Side-chain changes in a nanobody designed against a TusA-related sulfurtransferase

Target, a TusA-related sulfurtransferase from Laceyella: MEANHVLDCKGLQCPIPLIQTKRTVERLSVNEILELHTTDPGALQDIPVWARANGHTIVKQQTDGSTYRFWIKKGRRED

Starting nanobody (VHH, 124 residues): DVQLVESGGGLVQPGGSLRLSCAASGFTISSYQMSWFRQAPGKEREFIGAIKPYDDFTYYAVSEKGRFTISRDNSKNTLYLQMNSLRPEDTAVYYCAALGPRYDSPHAEHYQYWGQGTLVTVSS

In silico complex, binder last:
């Protein structure tokens, strides 16, 4: 899966990964994909909750040791 | 012809302050993630912080704990690092670096452009 933007937040602590994710997705076009990398275990709850609340879709998710990866597709708020 | 040139390094007493500058040419710094790194003798290059492209959002390594501030003057195409409450452990060569706008990272191996560095020595 090819992402339109890669956001590497490994080693950064809460709330930076979520804040950066929000800011980056806001600048994407609908259907563009953000690939997020983080080592913050809080993201396992925070990212899906935020995405659902804002009409975005997590199209892929992986866990690799302590690294969590999310592929987030920008939706419309009403979609 | 991309070039990054750091300046403002020197000798400073513990507890002092210093402002570093990074003048960029060959590209517009507001379109890149601009970052500061440092490398102390015998250590690996360490991320200090970054400022995002087209955005005033900054973020820092946890170890800096509010002593350092990154800013950017787009009209001068110049990045700044304000360092306060300096300690001998801050002695290092300080580098500015640039990473393309479609990739954000605190890890040095991803950065495309680097300055030659400016030496900061904190000594009593």
């Amino acid at each position: 899966m090819e992402a339109n933007h890669v956001l590497d937040c490994k080693g950064l602590q809460c709330p930076i990964p979520l804040i950066q994710t929000k800011r980056t997705v806001e600048r994407l076009s609908v259907n563009e994909i953000l690939e997020l990398h983080t080592t913050d275990p809080g993201a396992l709850q925070d990212i899906p909750v935020w995405a659902r609340a804002n009409g975005h879709t997590i199209v892929k998710q992986q866990t690799d040791g302590s690294t969590y990866r999310f592929w987030i597709k920008k939706g419309r708020r009403e979609d | 012809d991309v070039q990054l040139v750091e300046s403002g390094g020197g000798l400073v007493q513990p507890g002092g302050s210093l402002r570093l500058s990074c003048a960029a040419s060959g590209f517009t710094i507001s379109s890149y993630q601009m970052s500061w790194f440092r490398q102390a003798p015998g250590k690996e290059r360490e991320f200090i912080g970054a400022i995002k492209p087209y955005d005033d959002f900054t973020y820092y390594a946890v170890s800096e704990k509010g002593r350092f501030t990154i800013s950017r003057d787009n009209s001068k195409n110049t990045l700044y690092l304000q360092m306060n409450s300096l300690r001998p452990e801050d002695t290092a060569v300080y580098y500015c670096a640039a990473l393309g706008p479609r990739y954000d990272s605190p890890h040095a191996e991803h950065y495309q452009y680097w300055g030659q560095g400016t030496l900061v020595t904190v000594s009593s």

The site comprised a target strand (His5 to Asp8), nearby loops and a helical face (Ile16 to Arg27). The nanobody's CDR3 ran alongside the strand, pairing with it through backbone hydrogen bonds. CDR2 covered the helix, and framework residue Val62 rested against target Gln13. Residues are numbered sequentially along each chain, not by an antibody scheme.

All structures and binding outcomes were computed predictions, not measurements. Each candidate was made from the best design so far, termed the parent sequence, and compared with it.

The first candidate carried I29F and Y54F. Ile29 in CDR1 had no persistent target contact, and Tyr54 in CDR2 only grazed target Arg27. The modelled interface deteriorated sharply, leaving no reliable binding orientation. Such sparse contacts did not explain the loss, although a bulkier residue 29 may have disturbed loop packing.

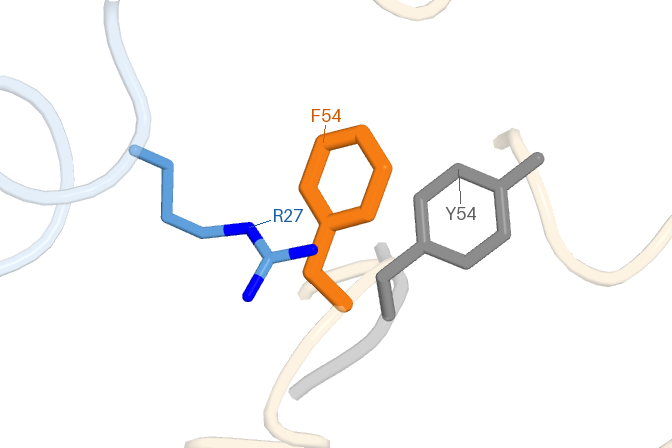
Y54F beside target Arg27, with the old side chain in gray, the new one in orange and target residues in blue. The close-ups each come from a single predicted structure, whose polar contacts are dashed; the text counts only contacts that most of the models share.

P101K, D104I and S105H were combined in CDR3. The Pro101 backbone had hydrogen-bonded to target His5, and Ser105 to target Asp8. Asp104 had bonded to target His5, packed against Leu7 and paired with the backbone of Val6 and Asp8. The combination was predicted to be severely damaging, and the nanobody could not be placed with confidence. Replacing two small polar side chains with bulkier ones may have disrupted the strand pairing.

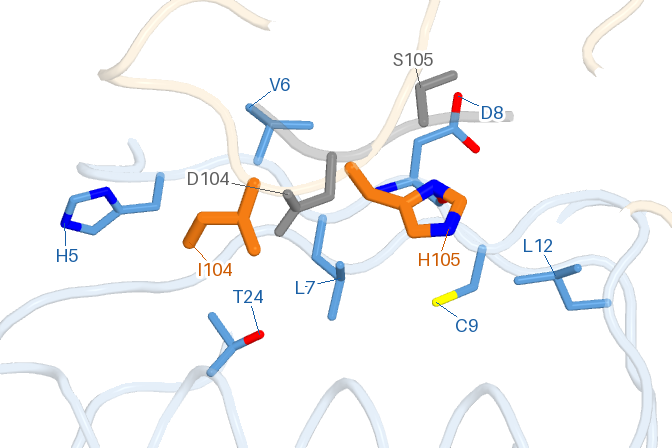
D104I and S105H with target His5 to Cys9, Leu12 and Thr24.

The next candidate paired Y103R with D104S, changing the tyrosine that lay against target Val6 and the aspartate that bonded to target His5. It was expected to be a far weaker binder. No dependable complex emerged; arginine may have been a poor partner for the valine, or serine too short to reach the histidine.

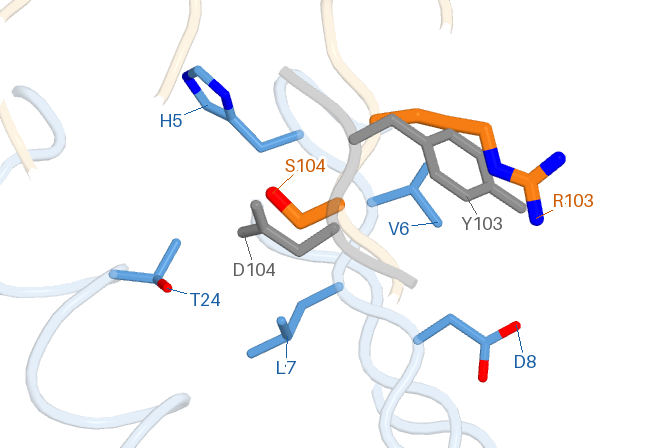
D104S and Y103R with target His5 to Asp8 and Thr24.

D55E, F57Y and S105R involved both loops. Asp55 had formed a salt bridge with target Arg23, Phe57 had covered target Ile19, Gln20 and Arg23, and Ser105 had bonded to target Asp8. The modelled interaction became much weaker and its geometry uncertain. Arginine was the most drastic substitution and may have been too large despite the nearby negative charge, but its effect was not isolated.

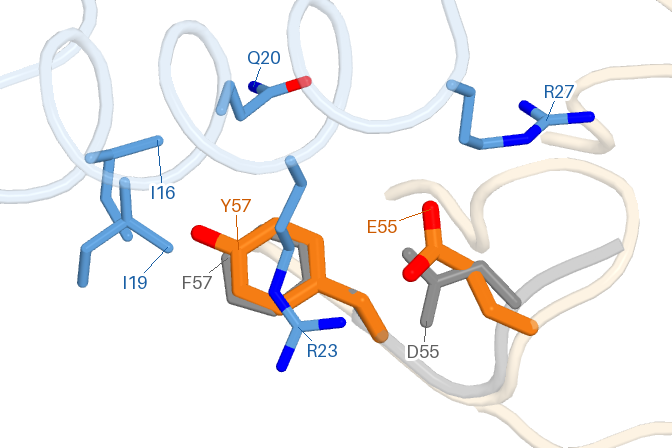
F57Y and D55E, overlaid on the parent's pose, with target Ile16, Ile19, Gln20, Arg23 and Arg27.

Y59I was tested with P101S. Tyr59 had packed against target Leu12, Ile16 and Gln20, while Pro101 had bonded through its backbone to target His5. The changes were expected to reduce affinity greatly and gave no well-defined complex. Isoleucine may have covered the largely nonpolar patch less fully than a ring, and serine may have loosened CDR3.

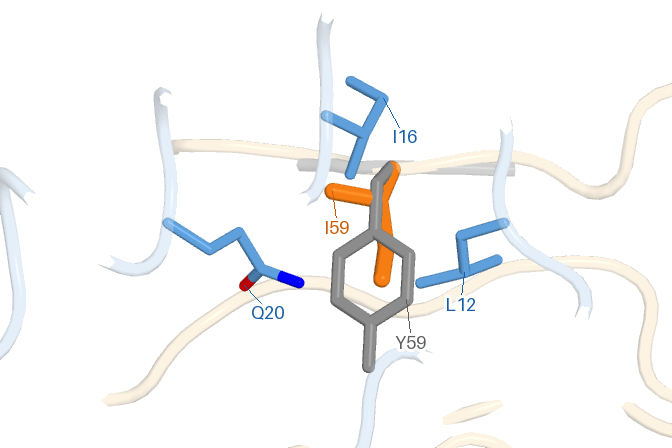
Y59I with target Leu12, Ile16 and Gln20.

Y54T, Y59M and Y103P replaced tyrosines that had, respectively, brushed target Arg27, covered the patch around target Ile16 and rested on target Val6. The modelled interface deteriorated greatly, with no trustworthy placement. Besides the loss of aromatic surface, proline may have distorted the CDR3 backbone where it paired with the target.

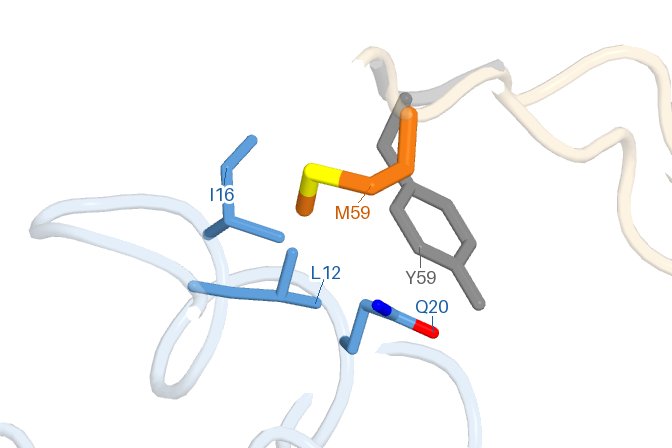
Y59M, overlaid on the parent's pose, with target Leu12, Ile16 and Gln20.

Another candidate contained F57K, D104I and H107F. Phe57 had lain on the target helix and Asp104 along the strand, while His107 had bonded to target Asp8 and packed against Lys10. This set was predicted to be highly damaging. The binding mode was unresolved, plausibly because side-chain hydrogen bonds to the strand and aromatic packing on the helix were removed together.

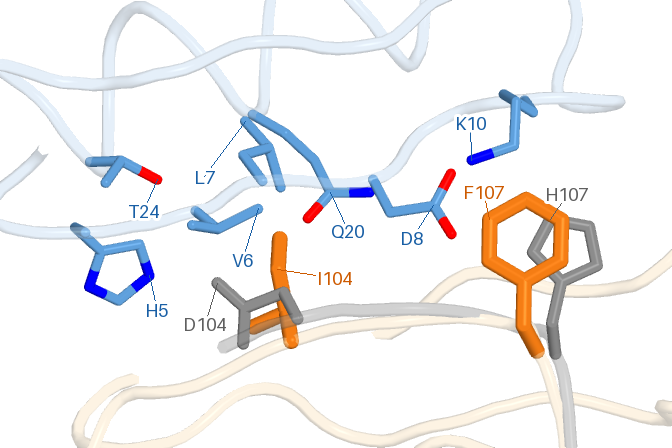
D104I and H107F, overlaid on the parent's pose, with target His5 to Asp8 and Lys10.

K52D, F57Y and D104T followed. Lys52 had hydrogen-bonded to target Gln20, which Phe57 also touched, and Asp104 had engaged the target strand. The modelled interaction became weaker. Asp52 formed a salt bridge with target Arg23, while Tyr57 and Thr104 kept their predecessors' contacts. Losing the Gln20 bond or altering the interface charges may have outweighed the new ion pair.

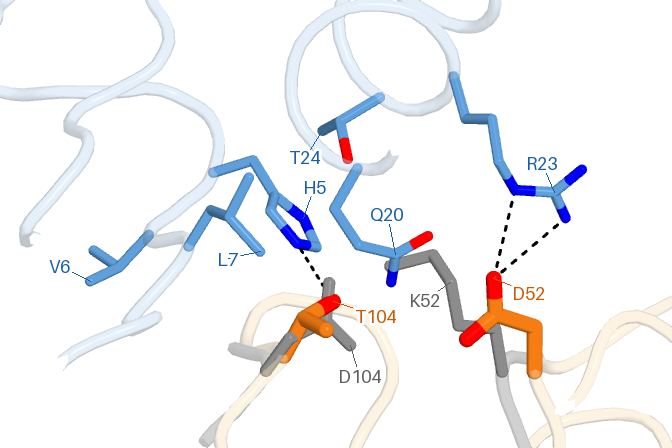
D104T and K52D with target His5 to Leu7, Gln20, Arg23 and Thr24.

K52R and P53A changed the lysine bonded to target Gln20 and a proline in marginal contact with target Arg27. The modelled interface improved, and this candidate became the parent sequence. Arg52 packed against target Gln20 and hydrogen-bonded to both Gln20 and Thr24. Ala53 made no lasting contact, and binder Pro106 lost its packing on target Asp8. The broader reach of the guanidinium group could explain the gain, although removing the proline may also have let CDR2 adjust.

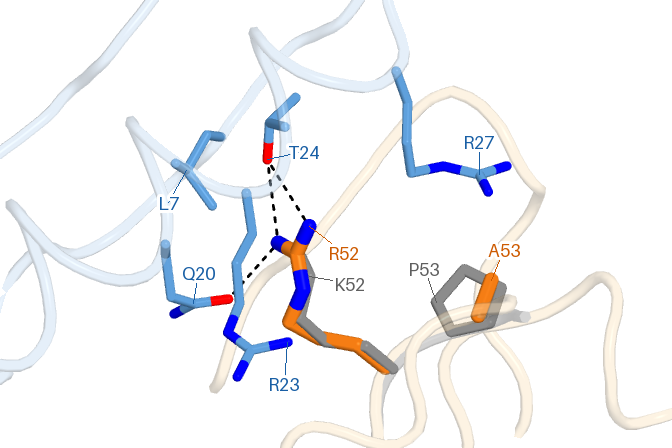
K52R and P53A with target Gln20, Arg23, Thr24 and Arg27.

On this background, Y103F and S105L altered the residues contacting target Val6 and Asp8, respectively. The candidate was expected to be a much weaker binder and had no reliable orientation. Phenylalanine preserved the ring, so the likelier cause was leucine, which added bulk beside a carboxylate and could not replace the serine's hydrogen bond.

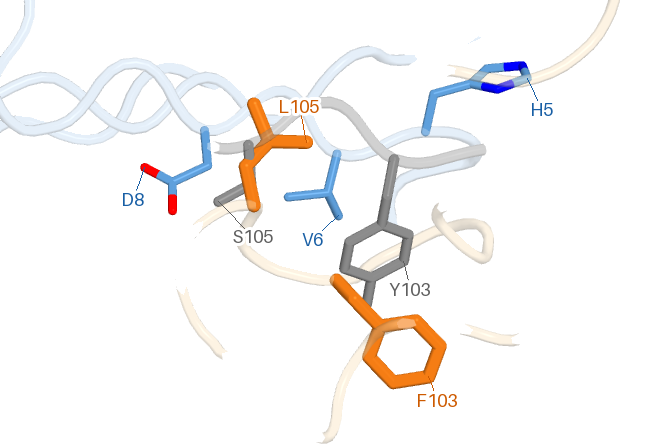
S105L and Y103F with target His5, Val6 and Asp8.

R52Q, F57Y and R102L were introduced together. Arg52 had bonded to target Gln20 and Thr24, and Phe57 had touched target Ile16, Ile19, Gln20 and Arg23. Arg102 had bonded to the target backbone at Asn4 and Val6. The changes were expected to enhance affinity, and all were carried forward. Gln52 kept the Thr24 bond, Tyr57 packed against Ile19, Gln20 and Arg23, and Leu102 retained the backbone pairing with Val6. Binder Asp55 gained packing against target Arg23, suggesting a closer fit there, but with several interactions lost the contacts did not fully explain the result.

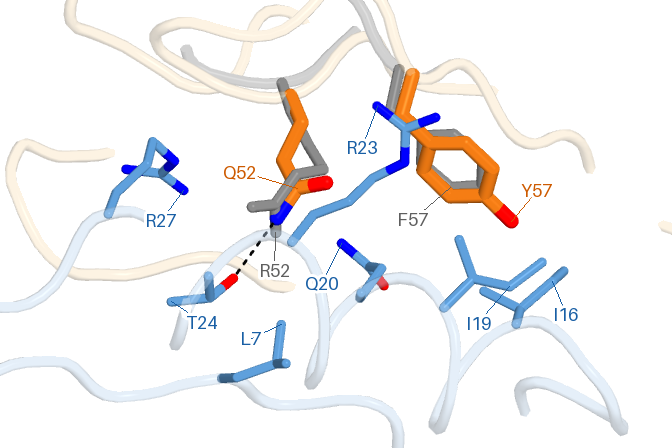
F57Y and R52Q with target Ile16, Ile19, Gln20, Arg23 and Thr24.

The next changes were Y59L, D104T and P106A. Tyr59 had covered target Leu12, Ile16 and Gln20, Asp104 had paired with the strand, and Pro106 in this parent sequence touched target Asp8 and Leu12. The modelled interaction became far weaker, and no credible complex was obtained. Trimming both side chains around target Leu12 may have undermined packing between the loops and the target.

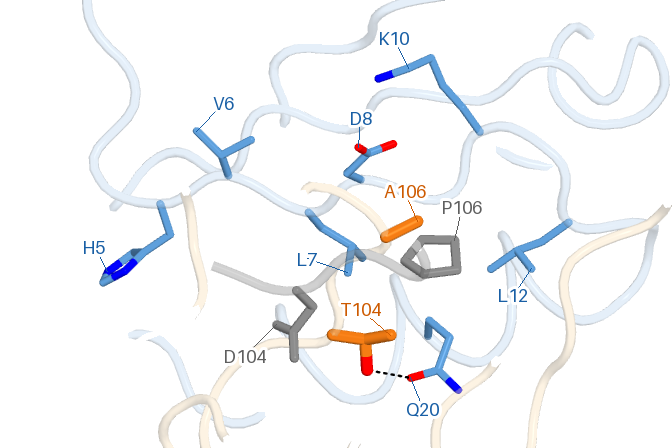
D104T and P106A with target His5 to Asp8, Lys10 and Leu12.

Y57F and D104T reverted the ring lying on target Ile19, Gln20 and Arg23 and replaced the aspartate bonded to target His5. The pair was predicted to be very damaging, leaving the nanobody's position uncertain. Phe57 had served in earlier parent sequences, which pointed toward Thr104. However, threonine had once preserved the strand contacts, so its effect probably depended on the surrounding sequence.

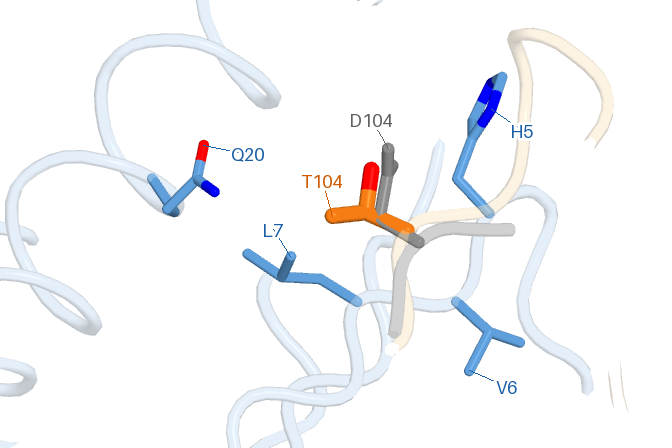
D104T with target His5, Val6, Leu7 and Gln20.

L102R and Y103I both concerned target Val6, which had paired with the Leu102 backbone and packed against Tyr103. They were predicted to be advantageous and entered the parent sequence. Arg102 regained the hydrogen bond to the backbone of target Asn4 while keeping the Val6 pairing, and Ile103 packed against Val6. The restored bond, the preference of β-branched isoleucine for an extended backbone, or both may have helped.

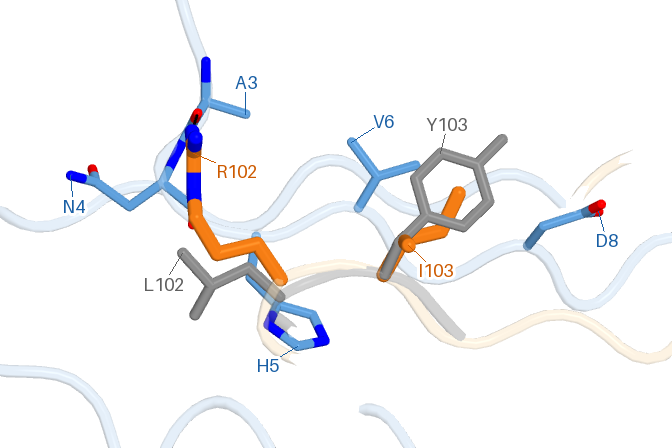
L102R and Y103I with target Ala3 to Val6 and Asp8.

Q52E was then combined with D104T, changing the hydrogen-bond partners of target Thr24 and His5, respectively. This was expected to reduce affinity. Glu52 exchanged the Thr24 bond for one to target Gln20 and a salt bridge with Arg27, and Thr104 retained the strand contacts. Binder Pro101 and Arg102 gained backbone bonds to target His5, whereas Asp55 lost its packing on target Arg23. The added polar contacts may not have repaid the cost of shedding water from a charged group, or the loss of Asp104.

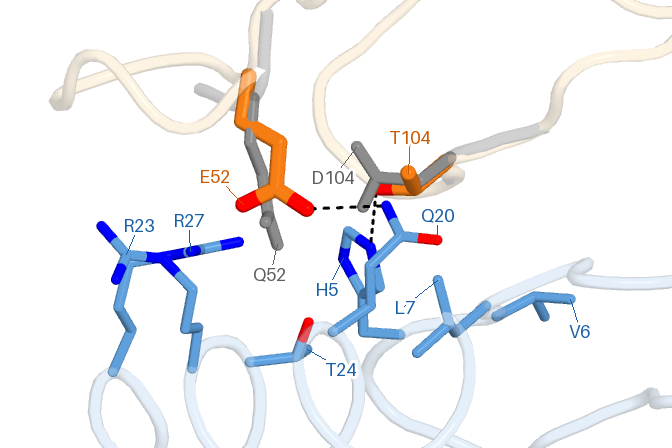
D104T and Q52E with target His5 to Leu7, Gln20, Arg23, Thr24 and Arg27.

R102T, D104T and P106G altered CDR3 where Arg102 had bonded to target Asn4 and Val6, Asp104 had followed the strand, and Pro106 had touched target Asp8 and Leu12. The modelled interface deteriorated severely, and no orientation could be assigned confidently. Threonine was probably too short to replace the arginine's bond to Asn4, and glycine may have made the loop too flexible.

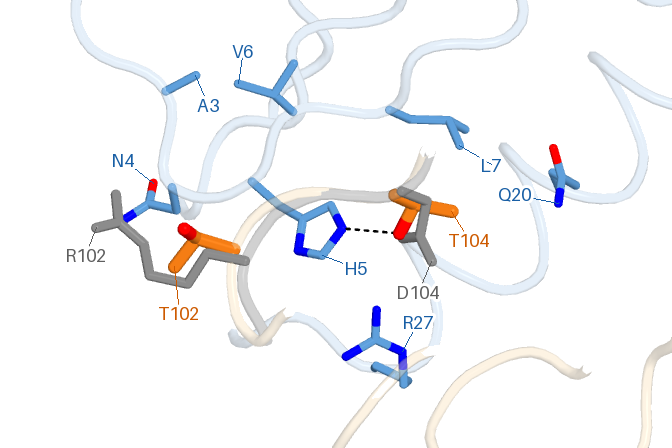
D104T and R102T with target Ala3 to Leu7, Gln20 and Arg27.

Y59R and S105K replaced the ring on target Leu12, Ile16 and Gln20 and the serine bonded to target Asp8. A much weaker binder was expected, with no dependable placement. A charged group probably suited the nonpolar patch poorly, and lysine may have been too long for the serine's position.

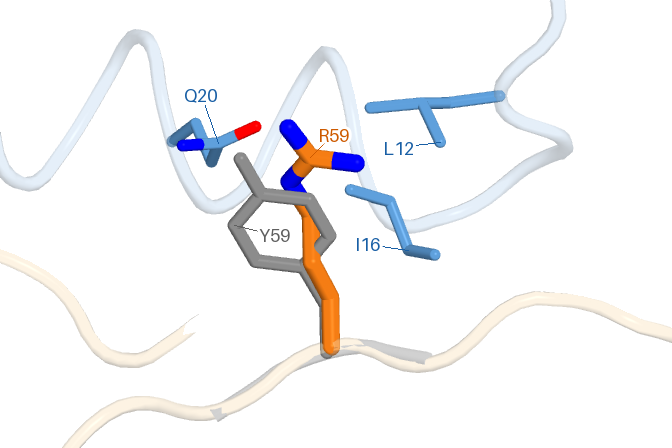
Y59R, overlaid on the parent's pose, with target Leu12, Ile16 and Gln20.

Y59A, P101G and D104E were also examined. Tyr59 had covered the same patch, Pro101 now only skimmed target His5, and Asp104 had contacted target His5 through Asp8. The modelled interaction became far weaker. Ala59 reached only target Ile16. Glu104 kept the backbone pairing but formed a salt bridge with target Arg27 in place of the His5 and Leu7 contacts. Reduced packing and a redirected carboxylate probably both contributed, suggesting that charge alone was insufficient at position 104.

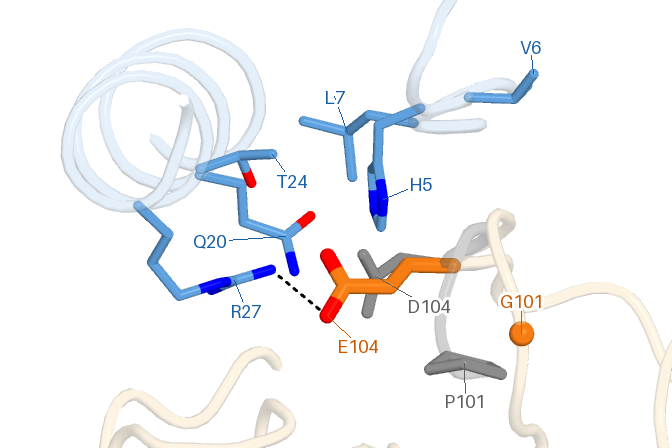
D104E and P101G with target His5 to Leu7, Gln20, Thr24 and Arg27.

The best design overall was the candidate that introduced L102R and Y103I: DVQLVESGGGLVQPGGSLRLSCAASGFTISSYQMSWFRQAPGKEREFIGAIQAYDDYTYYAVSEKGRFTISRDNSKNTLYLQMNSLRPEDTAVYYCAALGPRIDSPHAEHYQYWGQGTLVTVSS

It differed from the start by K52Q, P53A, F57Y and Y103I, with position 102 restored to arginine. Its interface was confidently predicted, and it was expected to be a far stronger binder than the starting nanobody. In this complex, target Arg27 bonded to the Ala53 backbone and packed against Tyr54.

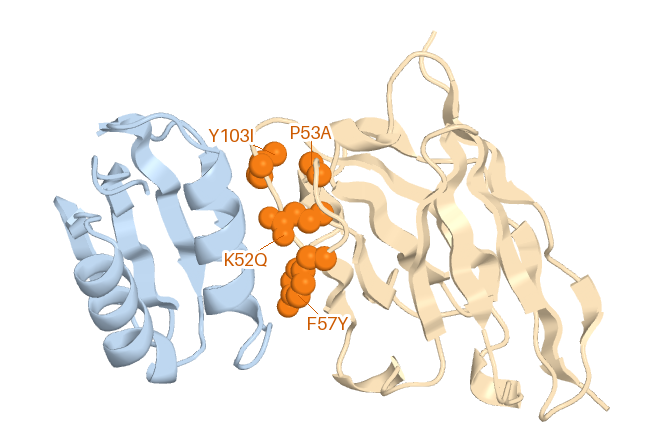
The final complex, with the target in pale blue, the nanobody in pale orange and side chains that differ from the start as orange spheres.

Because changes were always made in groups, preferences at single positions remained inferences. Along the target strand, the predictions favored backbone pairing through binder residues 102 and 104, with Arg102 reaching target Asn4, a hydrophobic Ile103 on target Val6 and a short, acidic Asp104 at target His5. Small, polar Ser105 and the His107 imidazole suited target Asp8, with Pro106 packed alongside. On the helix, they favored aromatic rings at binder positions 57 and 59, Asp55 opposite target Arg23, and a hydrogen-bond donor such as glutamine or arginine at position 52 reaching target Thr24, accompanied by Ala53.

The predictions disfavored every candidate that replaced binder Asp104, removed the Tyr59 ring, enlarged Ser105, replaced a CDR3 proline or made position 52 acidic, even when a new salt bridge formed. Overall, they favored preserving the closely fitted polar contacts along the strand and the aromatic cover on the helix while adjusting the residues beside them.